Computed mutational analysis of a minibinder against a leucine-rich repeat protein

Target, leucine-rich repeat domain-containing protein from Treponema phagedenis (the sequence may be one domain of it): MDKIRMRTNAGSIKLRVTTKDGSPCEVWNDGKKIAELQSNNWENIAVQNDAEEIIIKGYDIQELGCSNNQLTALNASGCTRLQVLYCSRNKLTTLNVNGCTSLQGLYCEHNQLTALNASGLTSLKELYCSNNQLTTLNASGCTSLQELYCNNNKLSAEVFKKIFEDLPERKWNYGIKREQP
Starting design, a 72-residue minibinder: MKYTDEELKKLAKESAEIYLSEEYEPEEEIMIKFETKKDLAKFVYYFLKEIQKLEGGDISDVINTFKPRPPD

Predicted starting complex, target first:
Amino acid sequence: MDKIRMRTNAGSIKLRVTTKDGSPCEVWNDGKKIAELQSNNWENIAVQNDAEEIIIKGYDIQELGCSNNQLTALNASGCTRLQVLYCSRNKLTTLNVNGCTSLQGLYCEHNQLTALNASGLTSLKELYCSNNQLTTLNASGCTSLQELYCNNNKLSAEVFKKIFEDLPERKWNYGIKREQP
Amino acid sequence: MKYTDEELKKLAKESAEIYLSEEYEPEEEIMIKFETKKDLAKFVYYFLKEIQKLEGGDISDVINTFKPRPPD
Repeated sequence: MDKIRMRTNAGSIKLRVTTKDGSPCEVWNDGKKIAELQSNNWENIAVQNDAEEIIIKGYDIQELGCSNNQLTALNASGCTRLQVLYCSRNKLTTLNVNGCTSLQGLYCEHNQLTALNASGLTSLKELYCSNNQLTTLNASGCTSLQELYCNNNKLSAEVFKKIFEDLPERKWNYGIKREQP
Repeated sequence: MKYTDEELKKLAKESAEIYLSEEYEPEEEIMIKFETKKDLAKFVYYFLKEIQKLEGGDISDVINTFKPRPPD
């Protein structure tokens, strides 16, 4: 059973969860089941106790869409089937994707992260983490990585060098653009 | 093509001059091919250091894109 844990200051959240076999997921808050999510459906869920974690429970969770929910923390660790995580435009200060070894796309731009650890995510192809407060970004072992957007952070030239040193050994096309004011 | 360290520094300086020029349009992209990740990593470091040498030079707005090239 997969468990994805989150915290929000909002009174409601909008989620889409996709499972491998189309089975529904349960949403739990304060030890109570507060909703059932049909696979691949966007659903609004009222949250009555924001002091407690919200827990999504399911089997073989493959996608989670939870962008724009005022989330302050998100933990999807151990979701070995998770392929895509959309969590952009929240207030995340913590994001845990450890052990998401099937994760192909991580879209966490426009949050408040100071560090991001994507190490060992061997399936990760796209990492969008722009517009955070990152001083560290660990992409070691991301042997499938093809796209990285990490602009508008606090990354040093030394950190960028390390990120690129950790890329797979291959030929690269590299581009530089300037962000529009 | 593999680069010497001097060639990477020169390329990085030239790229920074283009990037910072008033004629550089934001939607334009400086595209460079690298045969190894080692040359890419060194270039990015030298390029960003060139941008930082300017007083008030902020590297946070630099957008880096990369794509693997297929083997020949």

The site on the target combines a helix, A157 to D166, with two strands, E147 to Y149 and W172 to R178, and the loops around them. Target residues F160, F164, W172 and Y174 supply a greasy, largely aromatic surface. Charged residues surround it, among them E147, E158, E165, K171 and K177. In the starting model, the target strand W172 to R178 pairs through its backbone with both binder strands: I30, I32 and F34 on one side, I63, T65 and K67 on the other. Binder helix 2 lies against the target helix. Every structure and every effect on binding described here is computed; none has been measured.

1. The first variant carries V44->I in helix 2, D61->L in a loop and F66->I in strand 2. It is predicted to improve binding and becomes the running best. Binder V44 touches the target's F164 and Y174; I44 keeps both and adds F160. L61 retains the backbone H-bond that D61 makes with E179. At position 66, isoleucine gives up contact with Q146 and Y174 but stays against E147, L148, F164, L167 and W172. The slightly larger I44 probably suits the greasy helix surface, though the three mutations are not separated.

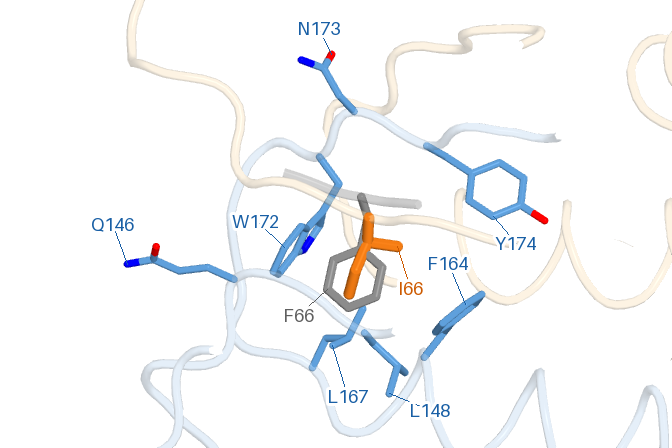
F66->I, with the old side chain in gray, the new one in orange and target residues including F164, L167, W172 and Y174 in blue. Only one of the repeated predictions is pictured each time, with dashes for its possible hydrogen bonds; some don't hold up in repeat predictions, and the text doesn't count them.

2. The next variant combines I59->L in a loop with I63->Y and N64->F in strand 2. It is expected to be a much weaker binder, and the running best stands. L59 trades contact with S156 for a faint one with L155. Y63 keeps its backbone pairing with K177 but leaves Y149. N64 H-bonds to the target's Y174, whereas F64 has only packing, against C150, F160, F164 and Y174. A likely cost is that lost polar contact, which phenylalanine cannot replace.

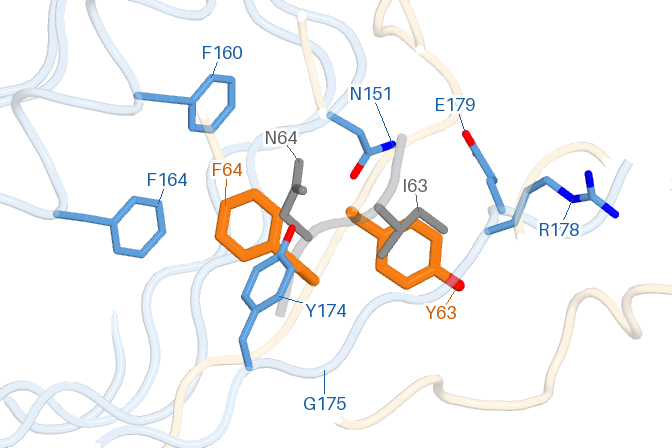
I63->Y and N64->F, with target residues including N151, F160, F164 and Y174.

3. Here E35->S, in a loop, joins I44->K in helix 2 and S60->L in a loop. The variant is predicted to impair binding severely and is dropped. In the running best, E35 forms a salt bridge with the target's K171, I44 packs against F160, F164 and Y174, and S60 pairs through its backbone with N152. The model finds no reliable placement for the variant, so its new contacts cannot be read. One plausible cause is the charge of K44, which is poorly matched to an aromatic, greasy patch.

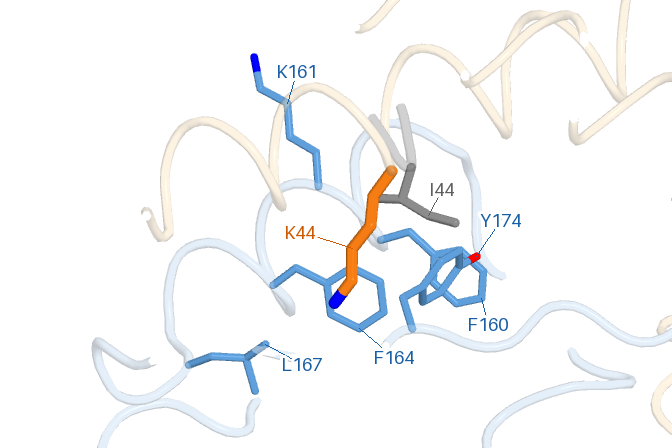
I44->K, laid onto the earlier design's pose, with target residues including F160, F164 and Y174.

4. Two strand 2 mutations, I63->Y and T65->I, make up this variant. It is expected to be a weaker binder, so the running best is unchanged. Y63 keeps N151 and K177 but loses Y149 and E179. I65 holds its place on Y149 and its backbone pairing with G175, and also touches K177. Elsewhere, F43 leaves I176 and L61 loses its backbone H-bond with E179. Perhaps the bulkier side chains unsettle the strand's edge, but the two mutations cannot be told apart.

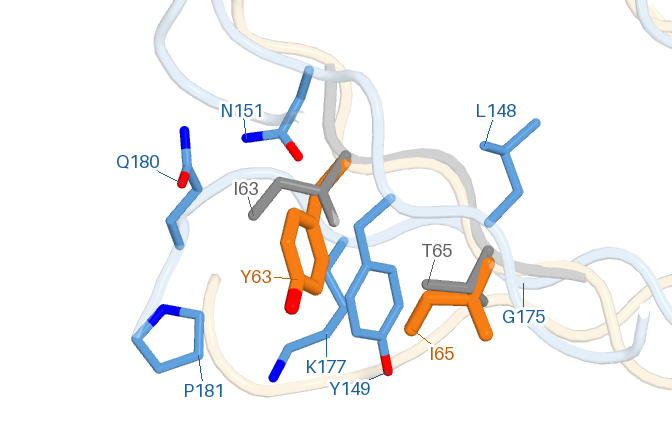
I63->Y and T65->I, with target residues including Y149, N151, G175 and K177.

5. This variant places I32->V in strand 1, L48->Q in helix 2 and K67->M in strand 2. Binding is predicted to be impaired by a large margin, and the mutations are not kept. I32 pairs through its backbone with the target's Y174, L48 packs on A157 and F160, and K67 forms a salt bridge with E147 beside its backbone pairing with N173. No trustworthy pose emerges for the variant. Methionine carries no charge to answer E147, which may contribute.

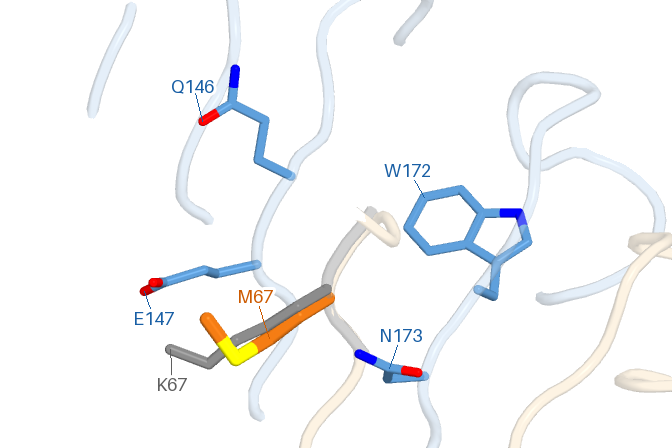
K67->M, with target residues Q146, E147, W172 and N173.

6. K33->H in strand 1 is combined with I44->Y and L48->F in helix 2. The result is expected to be a far weaker binder, and the running best is retained. H33 gains an H-bond to the target's N173. Y44 touches the same F160, F164 and Y174 as I44 does, while F48 adds S156 to A157 and F160. Yet A41 loses E165, K49 loses A157 and I59 loses S156. The larger aromatic rings may crowd the contact between the helices.

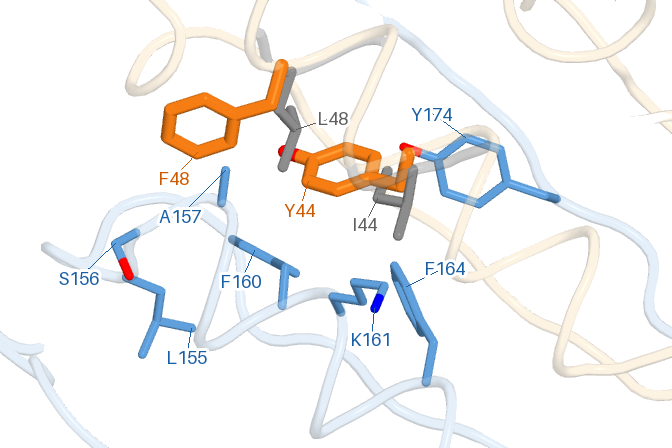
I44->Y and L48->F, with target residues including S156, A157, F160, F164 and Y174.

7. Strand 2 receives V62->D and T65->V. This variant, too, is predicted to impair binding strongly, and it is set aside. V62 makes only slight contact with the target's N151, I176 and K177; T65 packs on Y149 and pairs through its backbone with G175. The modelled pose is too uncertain to show what replaces these contacts. Valine is close to threonine in size but lacks the hydroxyl, so lost polarity may matter at position 65; the share owed to D62 is unknown.

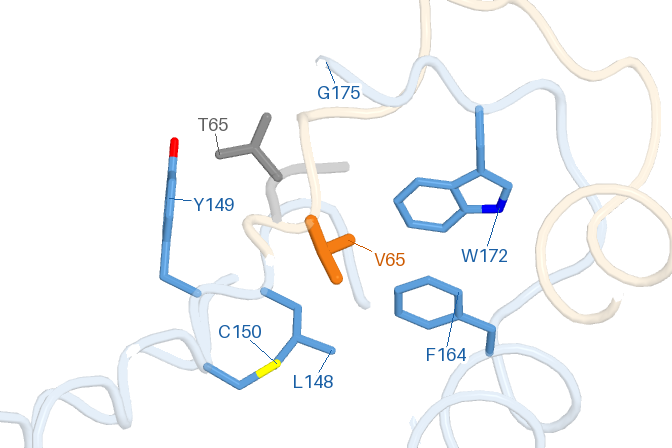
T65->V, with target residues including L148, Y149, W172 and G175.

8. Two lysines are replaced, by K49->M in helix 2 and K67->A in strand 2. The variant is expected to bind much more weakly and is not carried forward. M49 still packs on the target's A157. A67 keeps the backbone pairing with N173 but has no salt bridge with E147, and L61 loses its backbone H-bond with E179. The missing positive charge opposite E147 is a reasonable suspect, although K49->M may share the blame.

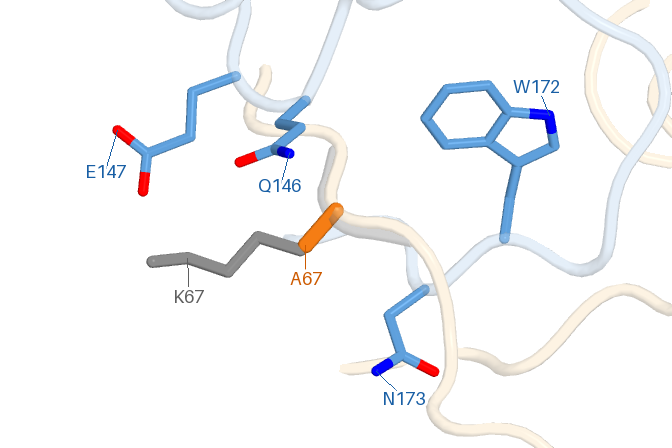
K67->A, with target residues Q146, E147, W172 and N173.

9. The loop mutations E27->M and E35->H accompany K67->E in strand 2. Together they are predicted to impair binding greatly, leaving the running best in place. E27 has only a faint contact with the target's K177, while E35 and K67 form salt bridges with K171 and E147 respectively. The variant's placement is unreliable, so no new contacts can be named. E67 would bring a negative charge towards E147, and repulsion there may contribute.

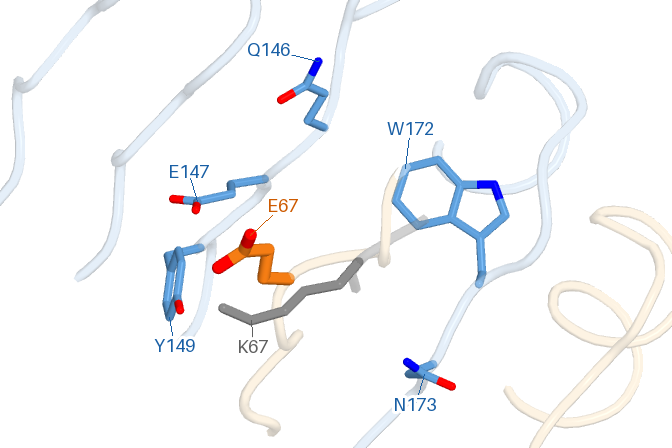
K67->E, with target residues including E147, Y149, W172 and N173.

10. This variant joins E28->H in a loop, L40->V in helix 2 and L61->Y in a loop. It is expected to be a weaker binder, and none of the three is kept. H28 touches I176 and K177 as lightly as E28 does. V40 holds F164 and W172 but no longer reaches the target's Y174. Y61 keeps its backbone H-bond with E179 and adds packing there, while Y24 loses its side-chain H-bond to the backbone of I176. The shorter V40 probably fills the greasy pocket less well.

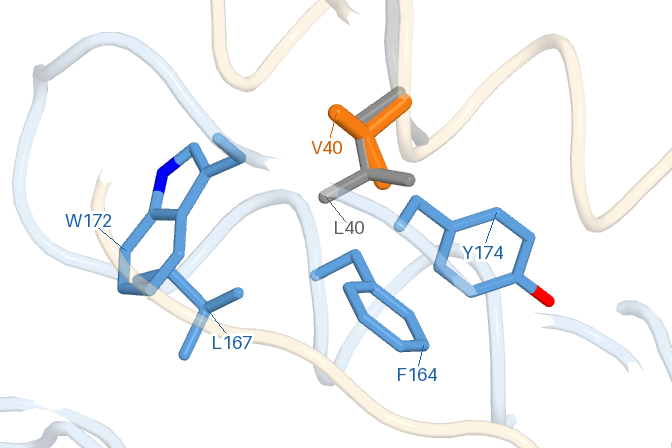
L40->V, with target residues F164, L167, W172 and Y174.

11. E28->D in a loop, A41->T in helix 2 and L61->M in a loop are tested together. Binding is predicted to be impaired, and the running best remains. D28 and T41 keep the contacts of the residues they replace, and M61 adds packing on E179 to its backbone H-bond. K37 gains a backbone H-bond to E169, but I44 loses the target's F160. These small shifts do not clearly explain the result; the added bulk of T41 in the helix contact is one possibility.

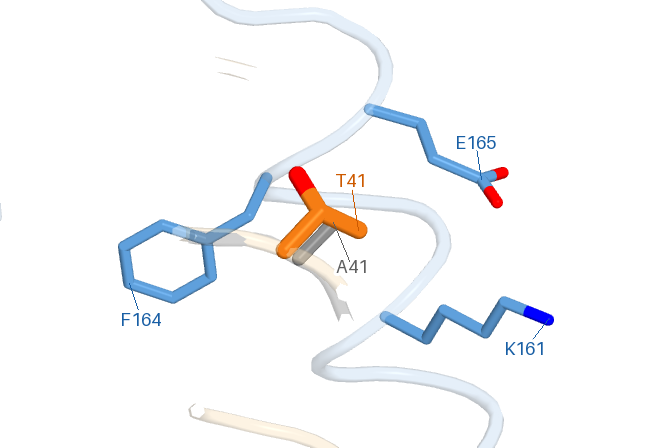
A41->T, with target residues K161, F164 and E165.

12. The pair M31->F in strand 1 and K37->N in helix 2 comes next. It is predicted to improve binding, and both mutations enter the running best. F31 has only light contact with Y174 and G175, where M31 packs on them. The side chain of N37 H-bonds to the target backbone at F164, E165 and L167, one residue more than K37 reaches. Its own backbone pairs with R170, and R69 adds a backbone H-bond to R170. Compact, polar asparagine seems well suited to this exposed backbone, though F31 cannot be excluded as a contributor.

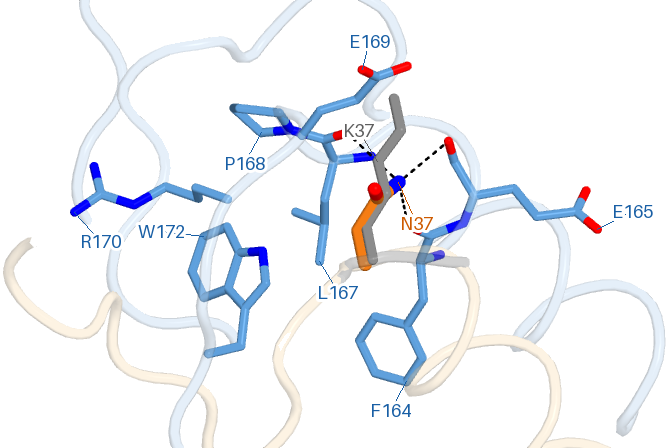
K37->N, with target residues including F164, E165, L167, P168 and R170.

13. Strand 2 now takes I63->Y, N64->F and P68->I. The variant is expected to be a far weaker binder, and the running best is kept. Y63 loses both Y149 and the backbone pairing with K177. F64 packs on F160 and Y174 without the H-bond that N64 makes to Y174. I68 gains a backbone H-bond with Q146, but N37 loses its side-chain H-bonds to the backbone of F164 and E165. Bulky residues at 63 and 64 may disturb the strand, and the gain at 68 does not offset the predicted loss.

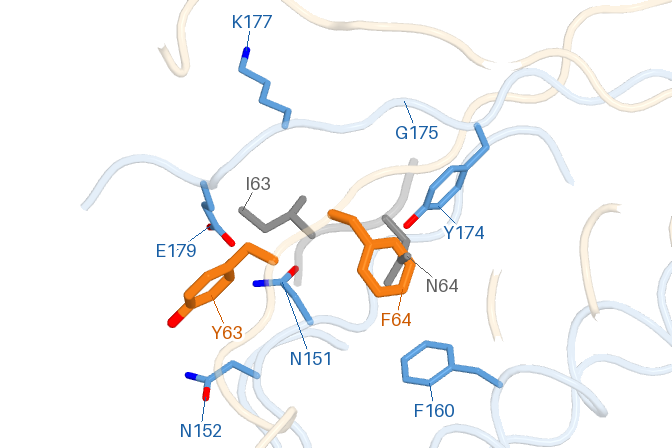
I63->Y and N64->F, with target residues including N151, F160, Y174 and K177.

14. Y3->F in a loop is paired with I63->Y in strand 2. This variant is predicted to impair binding, so neither mutation is adopted. Position 3 has no steady contact with the target before or after. Y63 keeps Y149, N151 and its backbone pairing with K177, but loses packing on E179. L61 also loses its backbone H-bond with E179, while S21 gains one to R178. Since residue 3 lies away from the interface, the larger, more polar Y63 is the likelier cause, though not a proven one.

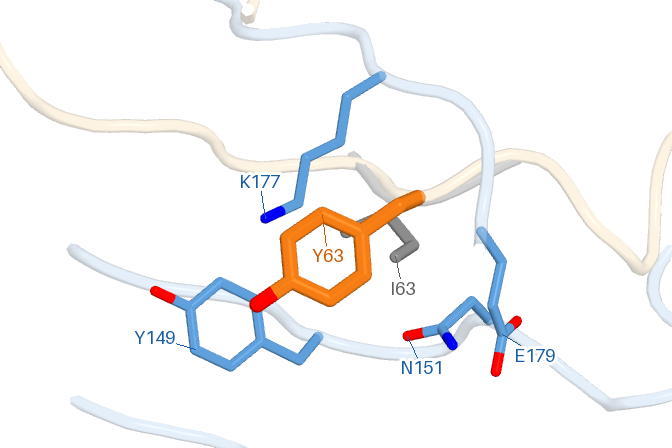
I63->Y, with target residues Y149, N151, K177 and E179.

15. The last variant has K49->L in helix 2 with V62->L and N64->Y in strand 2. It is expected to be a much weaker binder, and the running best is unchanged. L49 loses the salt bridge with the target's E158 and touches A157 only faintly. L62 no longer reaches I176. Y64 packs on C150, F160, F164 and Y174 but lacks the H-bond to Y174. Y19 gains side-chain H-bonds to the backbone of K177 and R178, while N37 loses those to F164 and E165. Losing the charge opposite E158 may be part of the cost.

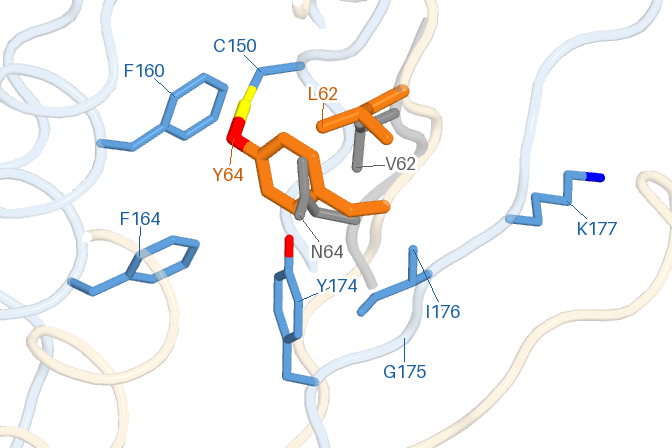
N64->Y and V62->L, with target residues including F160, F164, Y174, I176 and K177.

The overall best design is therefore the one that carries V44->I, D61->L, F66->I, M31->F and K37->N. It is predicted to bind far more strongly than the starting design.

Final design: MKYTDEELKKLAKESAEIYLSEEYEPEEEIFIKFETNKDLAKFIYYFLKEIQKLEGGDISLVINTIKPRPPD

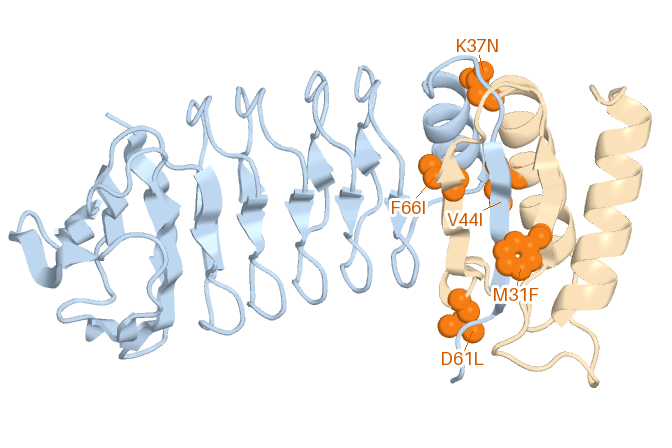
The whole final complex, with the target in pale blue, the binder in pale orange and the side chains that differ from the start as orange spheres.

What this target wants from a binder, so far as the predictions show, is a greasy helix face flanked by well-placed polar and charged groups. Against F160, F164 and Y174, they favor aliphatic residues at binder positions 40, 44 and 48. Isoleucine at 44 belongs to an improved design, while lysine and tyrosine there appear only in much weaker ones; at 48, glutamine and phenylalanine fare no better, always in company. Position 37 favors a compact polar side chain that can H-bond to the exposed backbone from F164 to L167.

In strand 2, the predictions favor keeping I63 and N64. Every variant with tyrosine at 63 is weaker, and every aromatic replacement at 64 loses the H-bond to Y174 and comes with a large predicted loss. Threonine at 65 also looks preferable to isoleucine or valine, with less certainty. K67 is best left as lysine: neutral and acidic replacements all occur in much weaker variants. Its charge near E147 is the probable reason, although the final model shows only its backbone pairing. Acidic E35 opposite K171 and basic K49 near E158 are sensible to keep on the same grounds.

At position 61, leucine is favored over the aspartate it replaces, and extra packing on E179 by tyrosine or methionine accompanies no gain. The main things to avoid are charge on the greasy patch, oversized side chains at the helix contact and in strand 2, and the loss of a matched charge. Most mutations were made in combination, so these remain preferences, not proven rules.